The binder, an antibody Fv, covers a surface of Campylobacter hydrogenase maturation protease that combines exposed strands, flanking loops and a partly hydrophobic helix face.

Target: MKKAILCVGNELRGDDAIGIELGKLIEREYSDYKVFYGYDTPEDEVYAIKTYEPDLVLIIDAAVGDDDSLEAEFMQNEAGIAFNTHTLPIHILARFIGEFCPKVLFLALFIKPENFAGIRQGLSNHGEKILKAGFEKFKQLNSILNTKD

Starting design: VH: DVQLQESGPSLVKPSQTLSLTCSVTGDSSTSGFLSWIRKFPGNRLEYMGYVSYSGRTYYNPSLKSRISITRDTSKNQYYLDLNSVTTEDTATYYCANGELAYWGQGTLVTVSA VL: DIVLTQSPATLSVTPGNSVSLSCRASQSVFNFLHWYQQKSHESPRLLIKYASTLDSGIPSRFSGSGSGTDFTLSINSVETEDFGMYFCQQSLVFPETFGGGTKLEIK

Here is the predicted structure of the unmutated complex.
Amino acid sequence: MKKAILCVGNELRGDDAIGIELGKLIEREYSDYKVFYGYDTPEDEVYAIKTYEPDLVLIIDAAVGDDDSLEAEFMQNEAGIAFNTHTLPIHILARFIGEFCPKVLFLALFIKPENFAGIRQGLSNHGEKILKAGFEKFKQLNSILNTKD
Amino acid sequence: DVQLQESGPSLVKPSQTLSLTCSVTGDSSTSGFLSWIRKFPGNRLEYMGYVSYSGRTYYNPSLKSRISITRDTSKNQYYLDLNSVTTEDTATYYCANGELAYWGQGTLVTVSA
Amino acid sequence: DIVLTQSPATLSVTPGNSVSLSCRASQSVFNFLHWYQQKSHESPRLLIKYASTLDSGIPSRFSGSGSGTDFTLSINSVETEDFGMYFCQQSLVFPETFGGGTKLEIK
Repeated sequence: MKKAILCVGNELRGDDAIGIELGKLIEREYSDYKVFYGYDTPEDEVYAIKTYEPDLVLIIDAAVGDDDSLEAEFMQNEAGIAFNTHTLPIHILARFIGEFCPKVLFLALFIKPENFAGIRQGLSNHGEKILKAGFEKFKQLNSILNTKD
Repeated sequence: DVQLQESGPSLVKPSQTLSLTCSVTGDSSTSGFLSWIRKFPGNRLEYMGYVSYSGRTYYNPSLKSRISITRDTSKNQYYLDLNSVTTEDTATYYCANGELAYWGQGTLVTVSA
Repeated sequence: DIVLTQSPATLSVTPGNSVSLSCRASQSVFNFLHWYQQKSHESPRLLIKYASTLDSGIPSRFSGSGSGTDFTLSINSVETEDFGMYFCQQSLVFPETFGGGTKLEIK
């Protein structure tokens, strides 16, 4: 089963880099995922992903939610979450990928607006916490996907 | 308006190949890939497998050496072949889109001598 | 394979009353759990996707909740057209699997 990651974010916008940073962690630690770096124009990677012909695509992106306790959650492509850094809404992106991929998953990494306002390098302390939570969530998914009976 | 419709024989003898066709008409929103599912007597549902628009397949391991799912892109038709059937393959067979949101009406296939 | 266990197997209810149907997964499926209704001689109808999102055109008396391994379908004020079979289905791990179903019948 071919598995792909599409990482979304902007490395010049503080915690908005968090999807990219998680993609780098996954790429270093897991060889059975093909990681595509979409940055702030993830739609540009759709053709390359289509050519790879994955059976599963995990989209990883920062989100801003109503609940300060949210850290990292798997979400459907239309929930009431705000995505601030893309030219294309994530649910439309997921629909494009869903035309050729039978399983499209979305991992939302919940960051705070004050931590990506303006230009800054690197993750805040909160961003680092969310990165760890996202990686734990990914490891849970990976364990489930690779369970052999 | 998307419609899926199964067609094929309603009676198959043991050891033969069960062959079904799914015809898809209407909106292309379901054009990504197509799944086959069957429902046994007693209401147990089993996911059988899928074929993608590019011809890639997945088969449930419980069926793996017996099942083949193919498509004809020019006709927008999808095919299920299940080899070496037994009476335990008697079921209603459905085709559905990849998210299992749109289902055909189902076709009952009885395997009997 | 991920086993989905539905309970109860049969639920008898008088129209107008509310009910809850349970689905339990053998391992976490996060929110990748969906609910279907199937009436006699019909194909399955998607009701709830991703644990809690109503599919388009489904009456608001249906709702879903849960995550991980424990999921509930609730029907507020059951109507006569609601009688039939209800199945849960997980979409996280291939092969996708279905619960054994709950039959909702008139008391």

All structures and outcomes here are computed predictions, not measurements. Binder residues carry H: (heavy chain) or L: (light chain), unprefixed residues are the target's, and numbering is sequential along each chain. Each trial edits the incumbent, the best design so far.

## Trial 1

H:p.Gly32Phe + H:p.Tyr53Lys replaces a glycine that grazes Gly98 and a tyrosine with no steady contact. Predicted binding improves on the starting design, and both edits are kept. H:Phe32 makes no steady contact and H:Lys53 only brushes Glu99. A lysine may suit that acidic neighbor, but the contacts explain little.

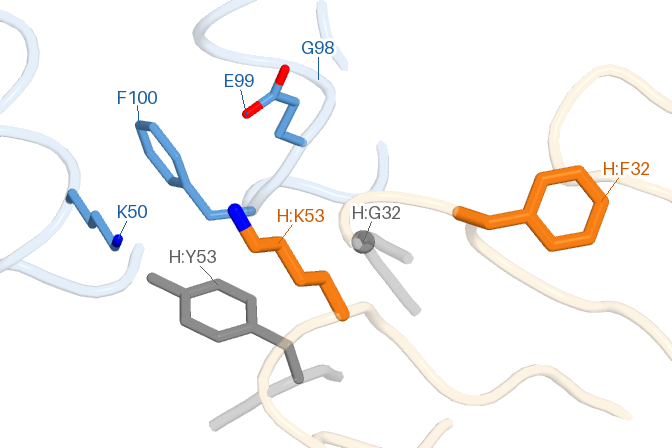
H:p.Gly32Phe + H:p.Tyr53Lys near Gly98 and Glu99, with old side chains gray, new ones orange and target residues blue. Here and below, any dashes link polar atoms that lie close in one sampled model; the text counts only contacts that most of the models share.

## Trial 2

In H:p.Phe33Tyr + L:p.Tyr50Phe, the old phenylalanine rests on Phe100, Cys101 and Pro102, and the old tyrosine on Gln76. The predicted hold loosens, so the incumbent stays. L:Phe50 still meets Gln76. H:Tyr33 keeps Pro102 and hydrogen-bonds to its backbone but loses Phe100 and Cys101, perhaps a poor exchange.

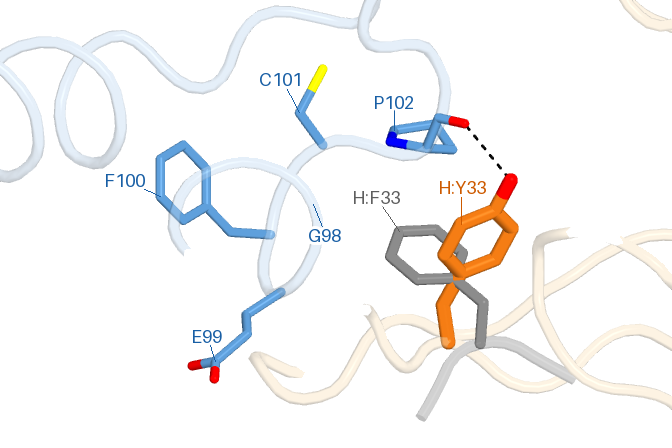
H:p.Phe33Tyr beside Phe100, Cys101 and Pro102.

## Trial 3

L:p.Gln27Ile + L:p.Phe30Ser changes a glutamine lying against Thr147 and a ring touching Phe74, Lys137, Gln140, Leu141 and Ile144. The model suggests much weaker binding, and both edits are dropped. No reliable pose emerges. Serine probably cannot cover the ring's largely hydrophobic patch, though the other edit may contribute.

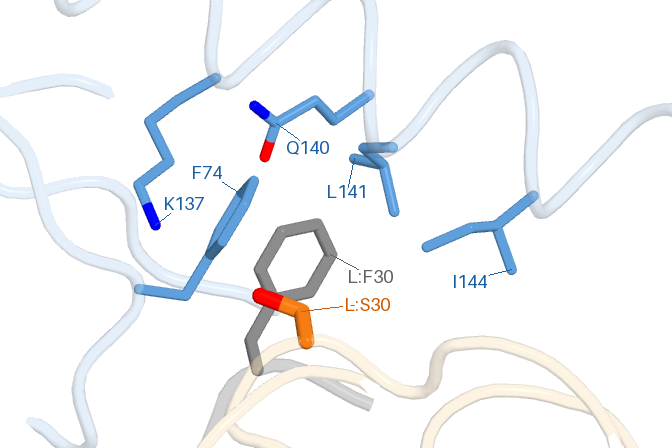
L:p.Phe30Ser among Phe74, Lys137, Gln140, Leu141 and Ile144.

## Trial 4

H:p.Leu34Trp enlarges a residue with no steady target contact. The prediction is a large improvement, and this design becomes the incumbent. The tryptophan makes no steady contact either. It may reposition or brace CDR-H1 from within, but the contacts do not explain the gain.

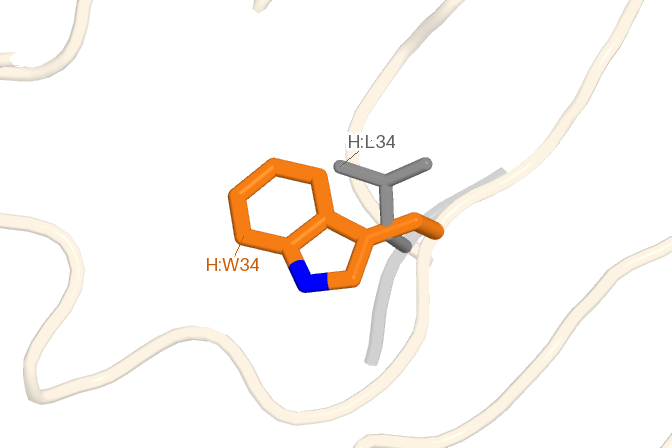
H:p.Leu34Trp, with no target residue close enough to draw.

## Trial 5

H:p.Thr30Arg + H:p.Phe32Lys changes a threonine without steady contact and a ring that now rests on Glu99. The computed hold loosens sharply, and the incumbent stands. H:Lys32 lies against Glu99 without forming a salt bridge, while H:Arg30 presses against Arg95. Repulsion between the arginines, loss of the ring, or both could be responsible.

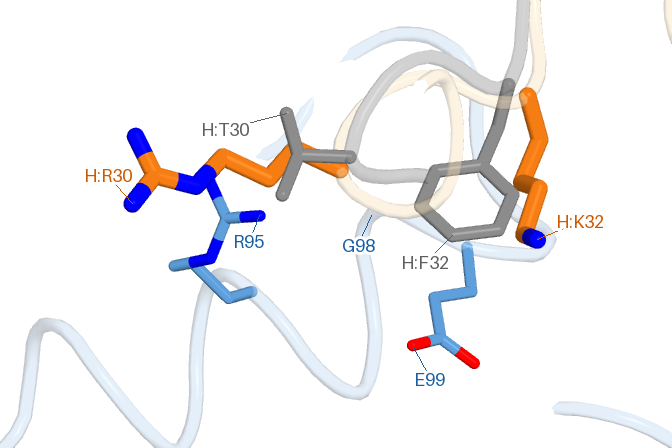
H:p.Thr30Arg + H:p.Phe32Lys near Arg95 and Glu99.

## Trial 6

H:p.Phe33Met replaces the ring spanning Phe100, Cys101 and Pro102. The modeled complex points to far weaker binding, so the edit is discarded. Methionine retains only Pro102, although H:Phe32 gains contact with Arg95. This lone edit suggests that hydrophobicity is not enough: the site seems to favor phenylalanine's flat, nonpolar shape.

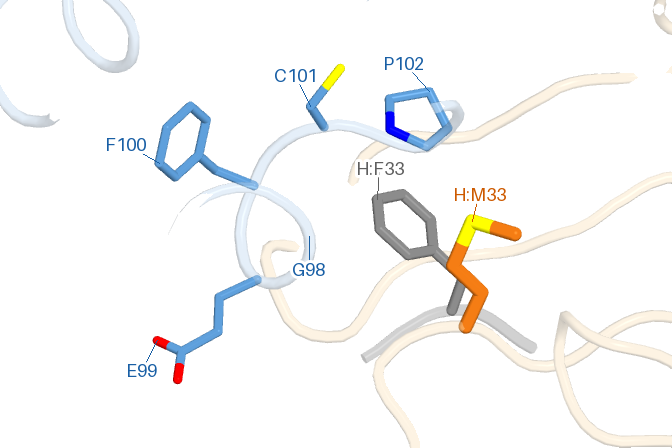
H:p.Phe33Met beside Phe100, Cys101 and Pro102.

## Trial 7

In H:p.Thr30Ser + L:p.Leu92Glu, the threonine has no steady partner and the leucine touches Ile144. Predicted binding falls far below the incumbent's, and neither edit is kept. The model cannot place the binder confidently. Burying a carboxylate against a hydrophobic helix face is a plausible cost.

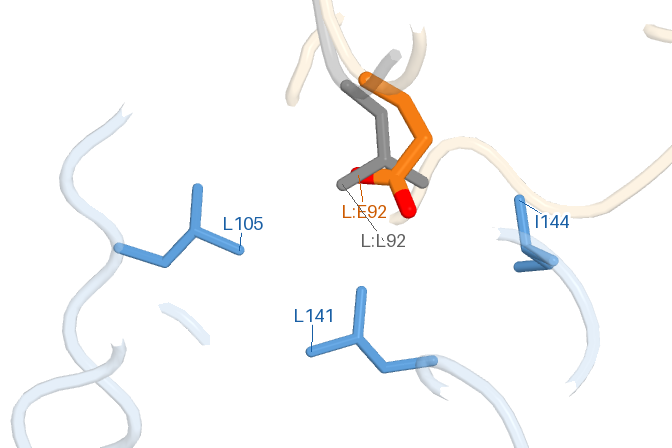
L:p.Leu92Glu laid onto the incumbent's pose, near Leu105, Leu141 and Ile144.

## Trial 8

H:p.Ser54Glu + H:p.Gly98Leu alters two residues without steady target contacts. The predicted hold tightens, and both edits join the incumbent. H:Glu54 forms a salt bridge with Lys50, and H:Leu98 settles against Pro102. Charge pairing and added nonpolar cover could each help; their shares are unknown.

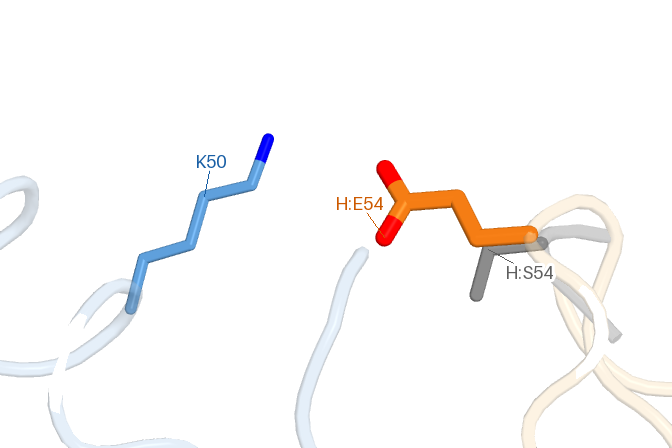
H:p.Ser54Glu beside Lys50.

## Trial 9

H:p.Phe32Leu + H:p.Tyr50Ile replaces rings lying on Glu99 and Pro102, respectively. The model suggests much weaker binding, and the incumbent remains. H:Leu32 touches Gly98 and Glu99, but H:Ile50 has no steady contact. H:Leu98 also leaves Pro102, and L:Asp1 loses its backbone hydrogen bond and like-charge approach to Asp149. Uncovering the proline may be the main cost.

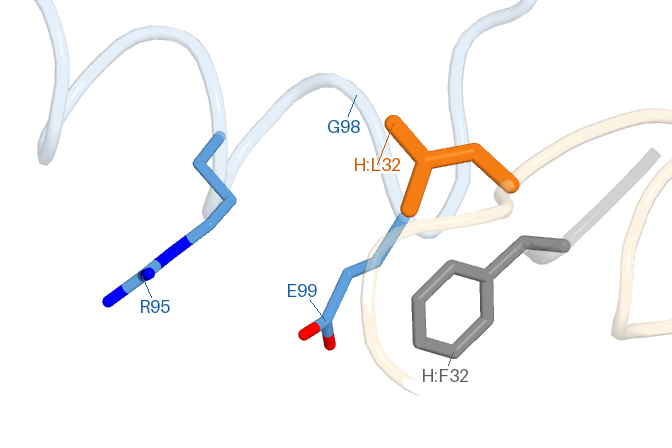
H:p.Phe32Leu near Arg95, Gly98 and Glu99.

## Trial 10

H:p.Phe32Tyr + H:p.Leu98Gly changes the ring on Glu99 and the leucine on Pro102. The result is a large predicted regression, so both edits are dropped. H:Tyr32 keeps its packing and adds a hydrogen bond to Glu99, and L:Leu92 picks up Leu105. H:Gly98 makes no steady contact, which again points to lost cover on Pro102.

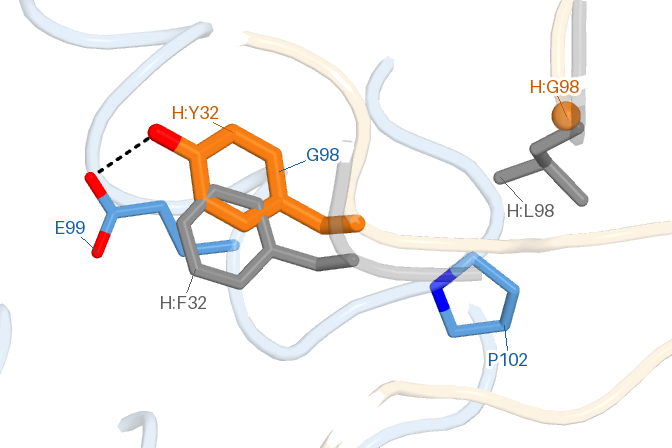
H:p.Phe32Tyr + H:p.Leu98Gly near Glu99 and Pro102.

## Trial 11

In H:p.Phe32Val + L:p.Leu92Tyr, the old residues contact Glu99 and Ile144, respectively. The modeled hold loosens greatly, leaving the incumbent in place. No dependable pose is found. Valine may be too short, or tyrosine too bulky and polar for the leucine's site.

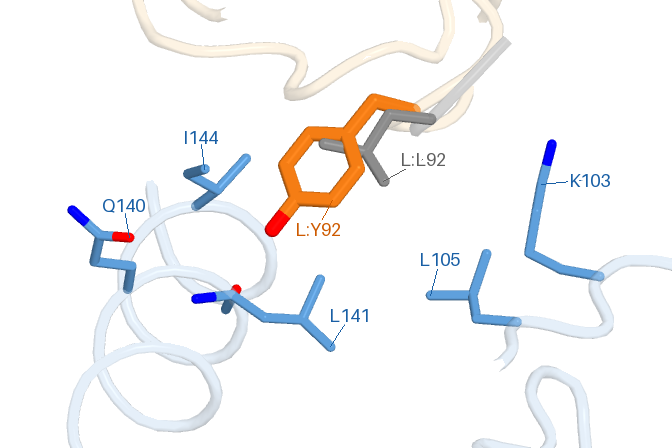
L:p.Leu92Tyr laid onto the incumbent's pose, near Leu105, Leu141 and Ile144.

## Trial 12

H:p.Phe33Tyr + L:p.Ser91Gln changes the ring on Phe100 through Pro102 and a serine whose backbone hydrogen-bonds to Lys103. The model indicates far weaker binding, and the pair is set aside. The pose is uncertain. The tyrosine may fit poorly, as suspected in trial 2, and glutamine could crowd the approach to Lys103.

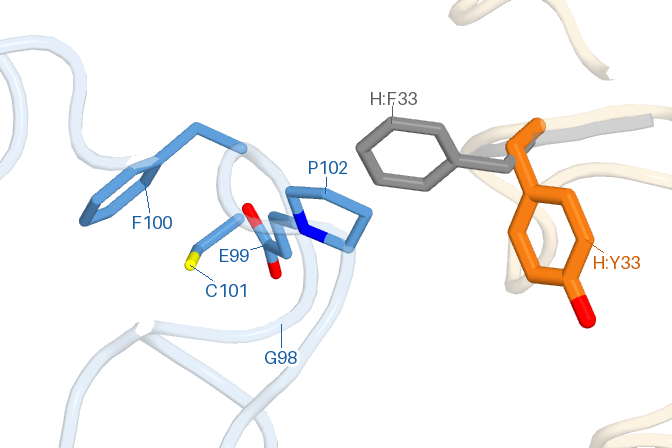
H:p.Phe33Tyr laid onto the incumbent's pose, beside Phe100, Cys101 and Pro102.

## Trial 13

H:p.Tyr50Ala + L:p.Ser28Gly shrinks a ring on Pro102 and a serine that grazes Ile144. Predicted binding drops steeply, so the incumbent stays. L:Gly28 still grazes Ile144, but H:Ala50 loses Pro102 and L:Phe94 comes off Lys103. New contacts from H:Arg56 to Glu53 and H:Tyr58 to Asp55 apparently cannot offset the lost ring packing.

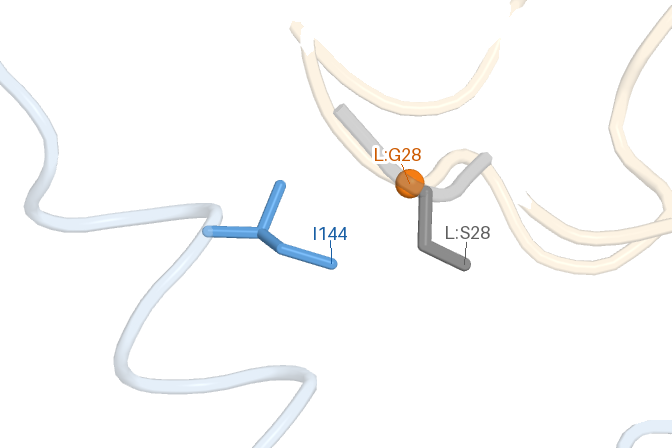
L:p.Ser28Gly beside Ile144.

## Trial 14

H:p.Glu54Phe + L:p.Phe32Asn replaces the salt-bridge partner of Lys50 and a ring on Phe74 and Leu105. The computed hold is much looser, and neither edit survives. H:Phe54 only skims Glu99, and L:Asn32 skims Gln76 and Leu105. L:Leu92 gains Leu105, but L:Phe30 loses Lys137 and L:Asn31 its hydrogen bond to the Phe74 backbone. Either the broken bridge or the missing ring could explain the decline.

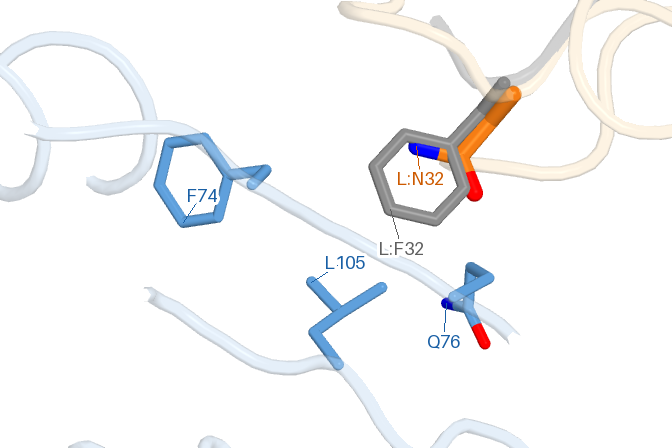
L:p.Phe32Asn near Phe74, Gln76 and Leu105.

## Trial 15

In H:p.Phe32Tyr + H:p.Arg56Lys, the old ring lies on Glu99, while the arginine salt-bridges Asp55 and hydrogen-bonds to the backbones of Glu53, Pro54 and Phe100. The model suggests about the same binding, and the incumbent is retained. H:Tyr32 again packs against and hydrogen-bonds to Glu99. H:Lys56 keeps the salt bridge and the Pro54 bond. Unless the edits offset each other, both are tolerated, which further implicates the loss of H:Leu98 in trial 10.

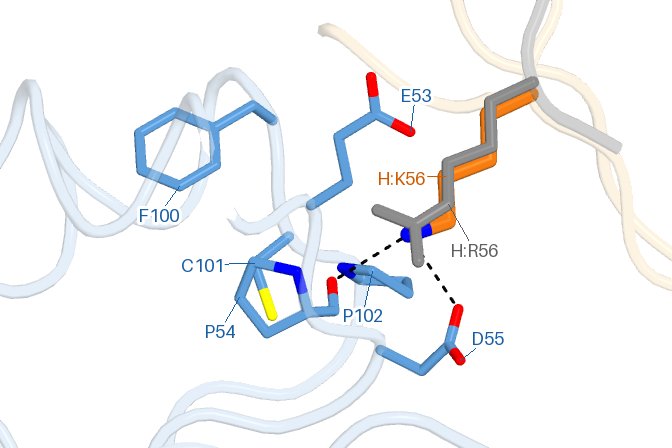
H:p.Arg56Lys near Glu53, Pro54, Asp55 and Phe100.

## Trial 16

H:p.Phe33Ala + L:p.Val93Gly trims the ring on Phe100 through Pro102 and a valine that brushes Ile144 and Leu145. A large regression is predicted, and both edits are dropped. No trustworthy pose results. Alanine probably leaves a gap where the ring sat, and glycine may make CDR-L3 more flexible.

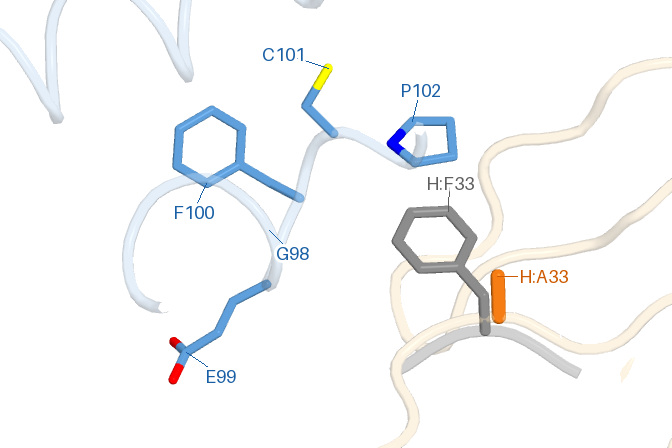
H:p.Phe33Ala beside Phe100, Cys101 and Pro102.

## Trial 17

H:p.Tyr50Phe + L:p.Phe94Leu changes two rings on Pro102, the second of which also touches Lys103. The predicted hold weakens greatly, and the incumbent stands. H:Phe50 stays on Pro102, whereas L:Leu94 has no steady contact. The lost light-chain ring is the likelier cause, though the missing hydroxyl may matter.

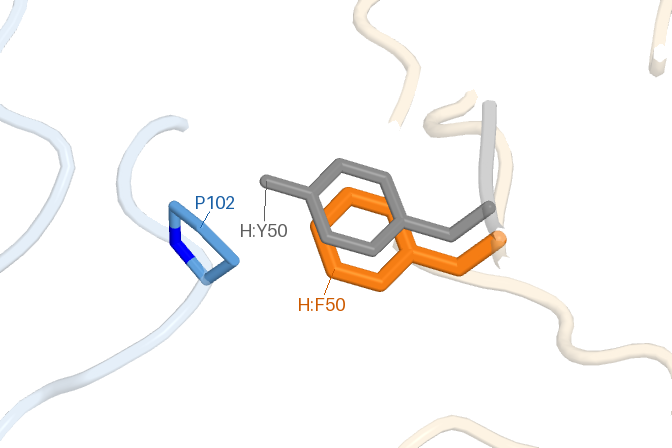
H:p.Tyr50Phe beside Pro102.

## The overall best

The best design is that of trial 8, carrying H:p.Gly32Phe + H:p.Leu34Trp + H:p.Tyr53Lys + H:p.Ser54Glu + H:p.Gly98Leu. It is predicted to bind far better than the start, with a confidently modeled interface.

Final design: VH: DVQLQESGPSLVKPSQTLSLTCSVTGDSSTSFFWSWIRKFPGNRLEYMGYVSKEGRTYYNPSLKSRISITRDTSKNQYYLDLNSVTTEDTATYYCANLELAYWGQGTLVTVSA VL: DIVLTQSPATLSVTPGNSVSLSCRASQSVFNFLHWYQQKSHESPRLLIKYASTLDSGIPSRFSGSGSGTDFTLSINSVETEDFGMYFCQQSLVFPETFGGGTKLEIK

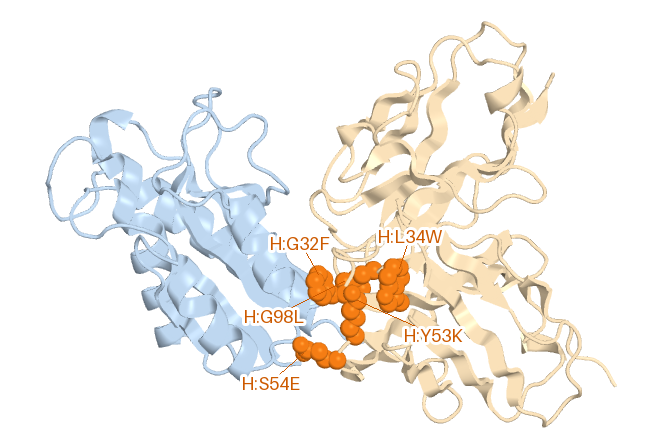
The final complex, with the target pale blue, the binder pale orange and side chains that differ from the start as orange spheres.

## What this target wants

The predictions favor enclosing Pro102 and its neighbors with H:Phe33, H:Tyr50, L:Phe94 and H:Leu98. On the patch formed by Phe74, Leu105, Leu141 and Ile144, they favor rings at L:30 and L:32 and leucine at L:92. Around these sites they favor complementary charges: H:Glu54 for Lys50, arginine or lysine at H:56 for Asp55, and L:Glu96, never varied, for Lys103. An aromatic residue at H:32 appears to suit Glu99, and tryptophan at H:34 helps without any steady target contact.

The predictions disfavor shrinking the contacting rings, putting polar or charged groups on the hydrophobic patch, and placing a positive charge beside Arg95. Most of this rests on paired edits; only the benefit of H:Trp34 and the advantage of phenylalanine over methionine at H:33 are isolated.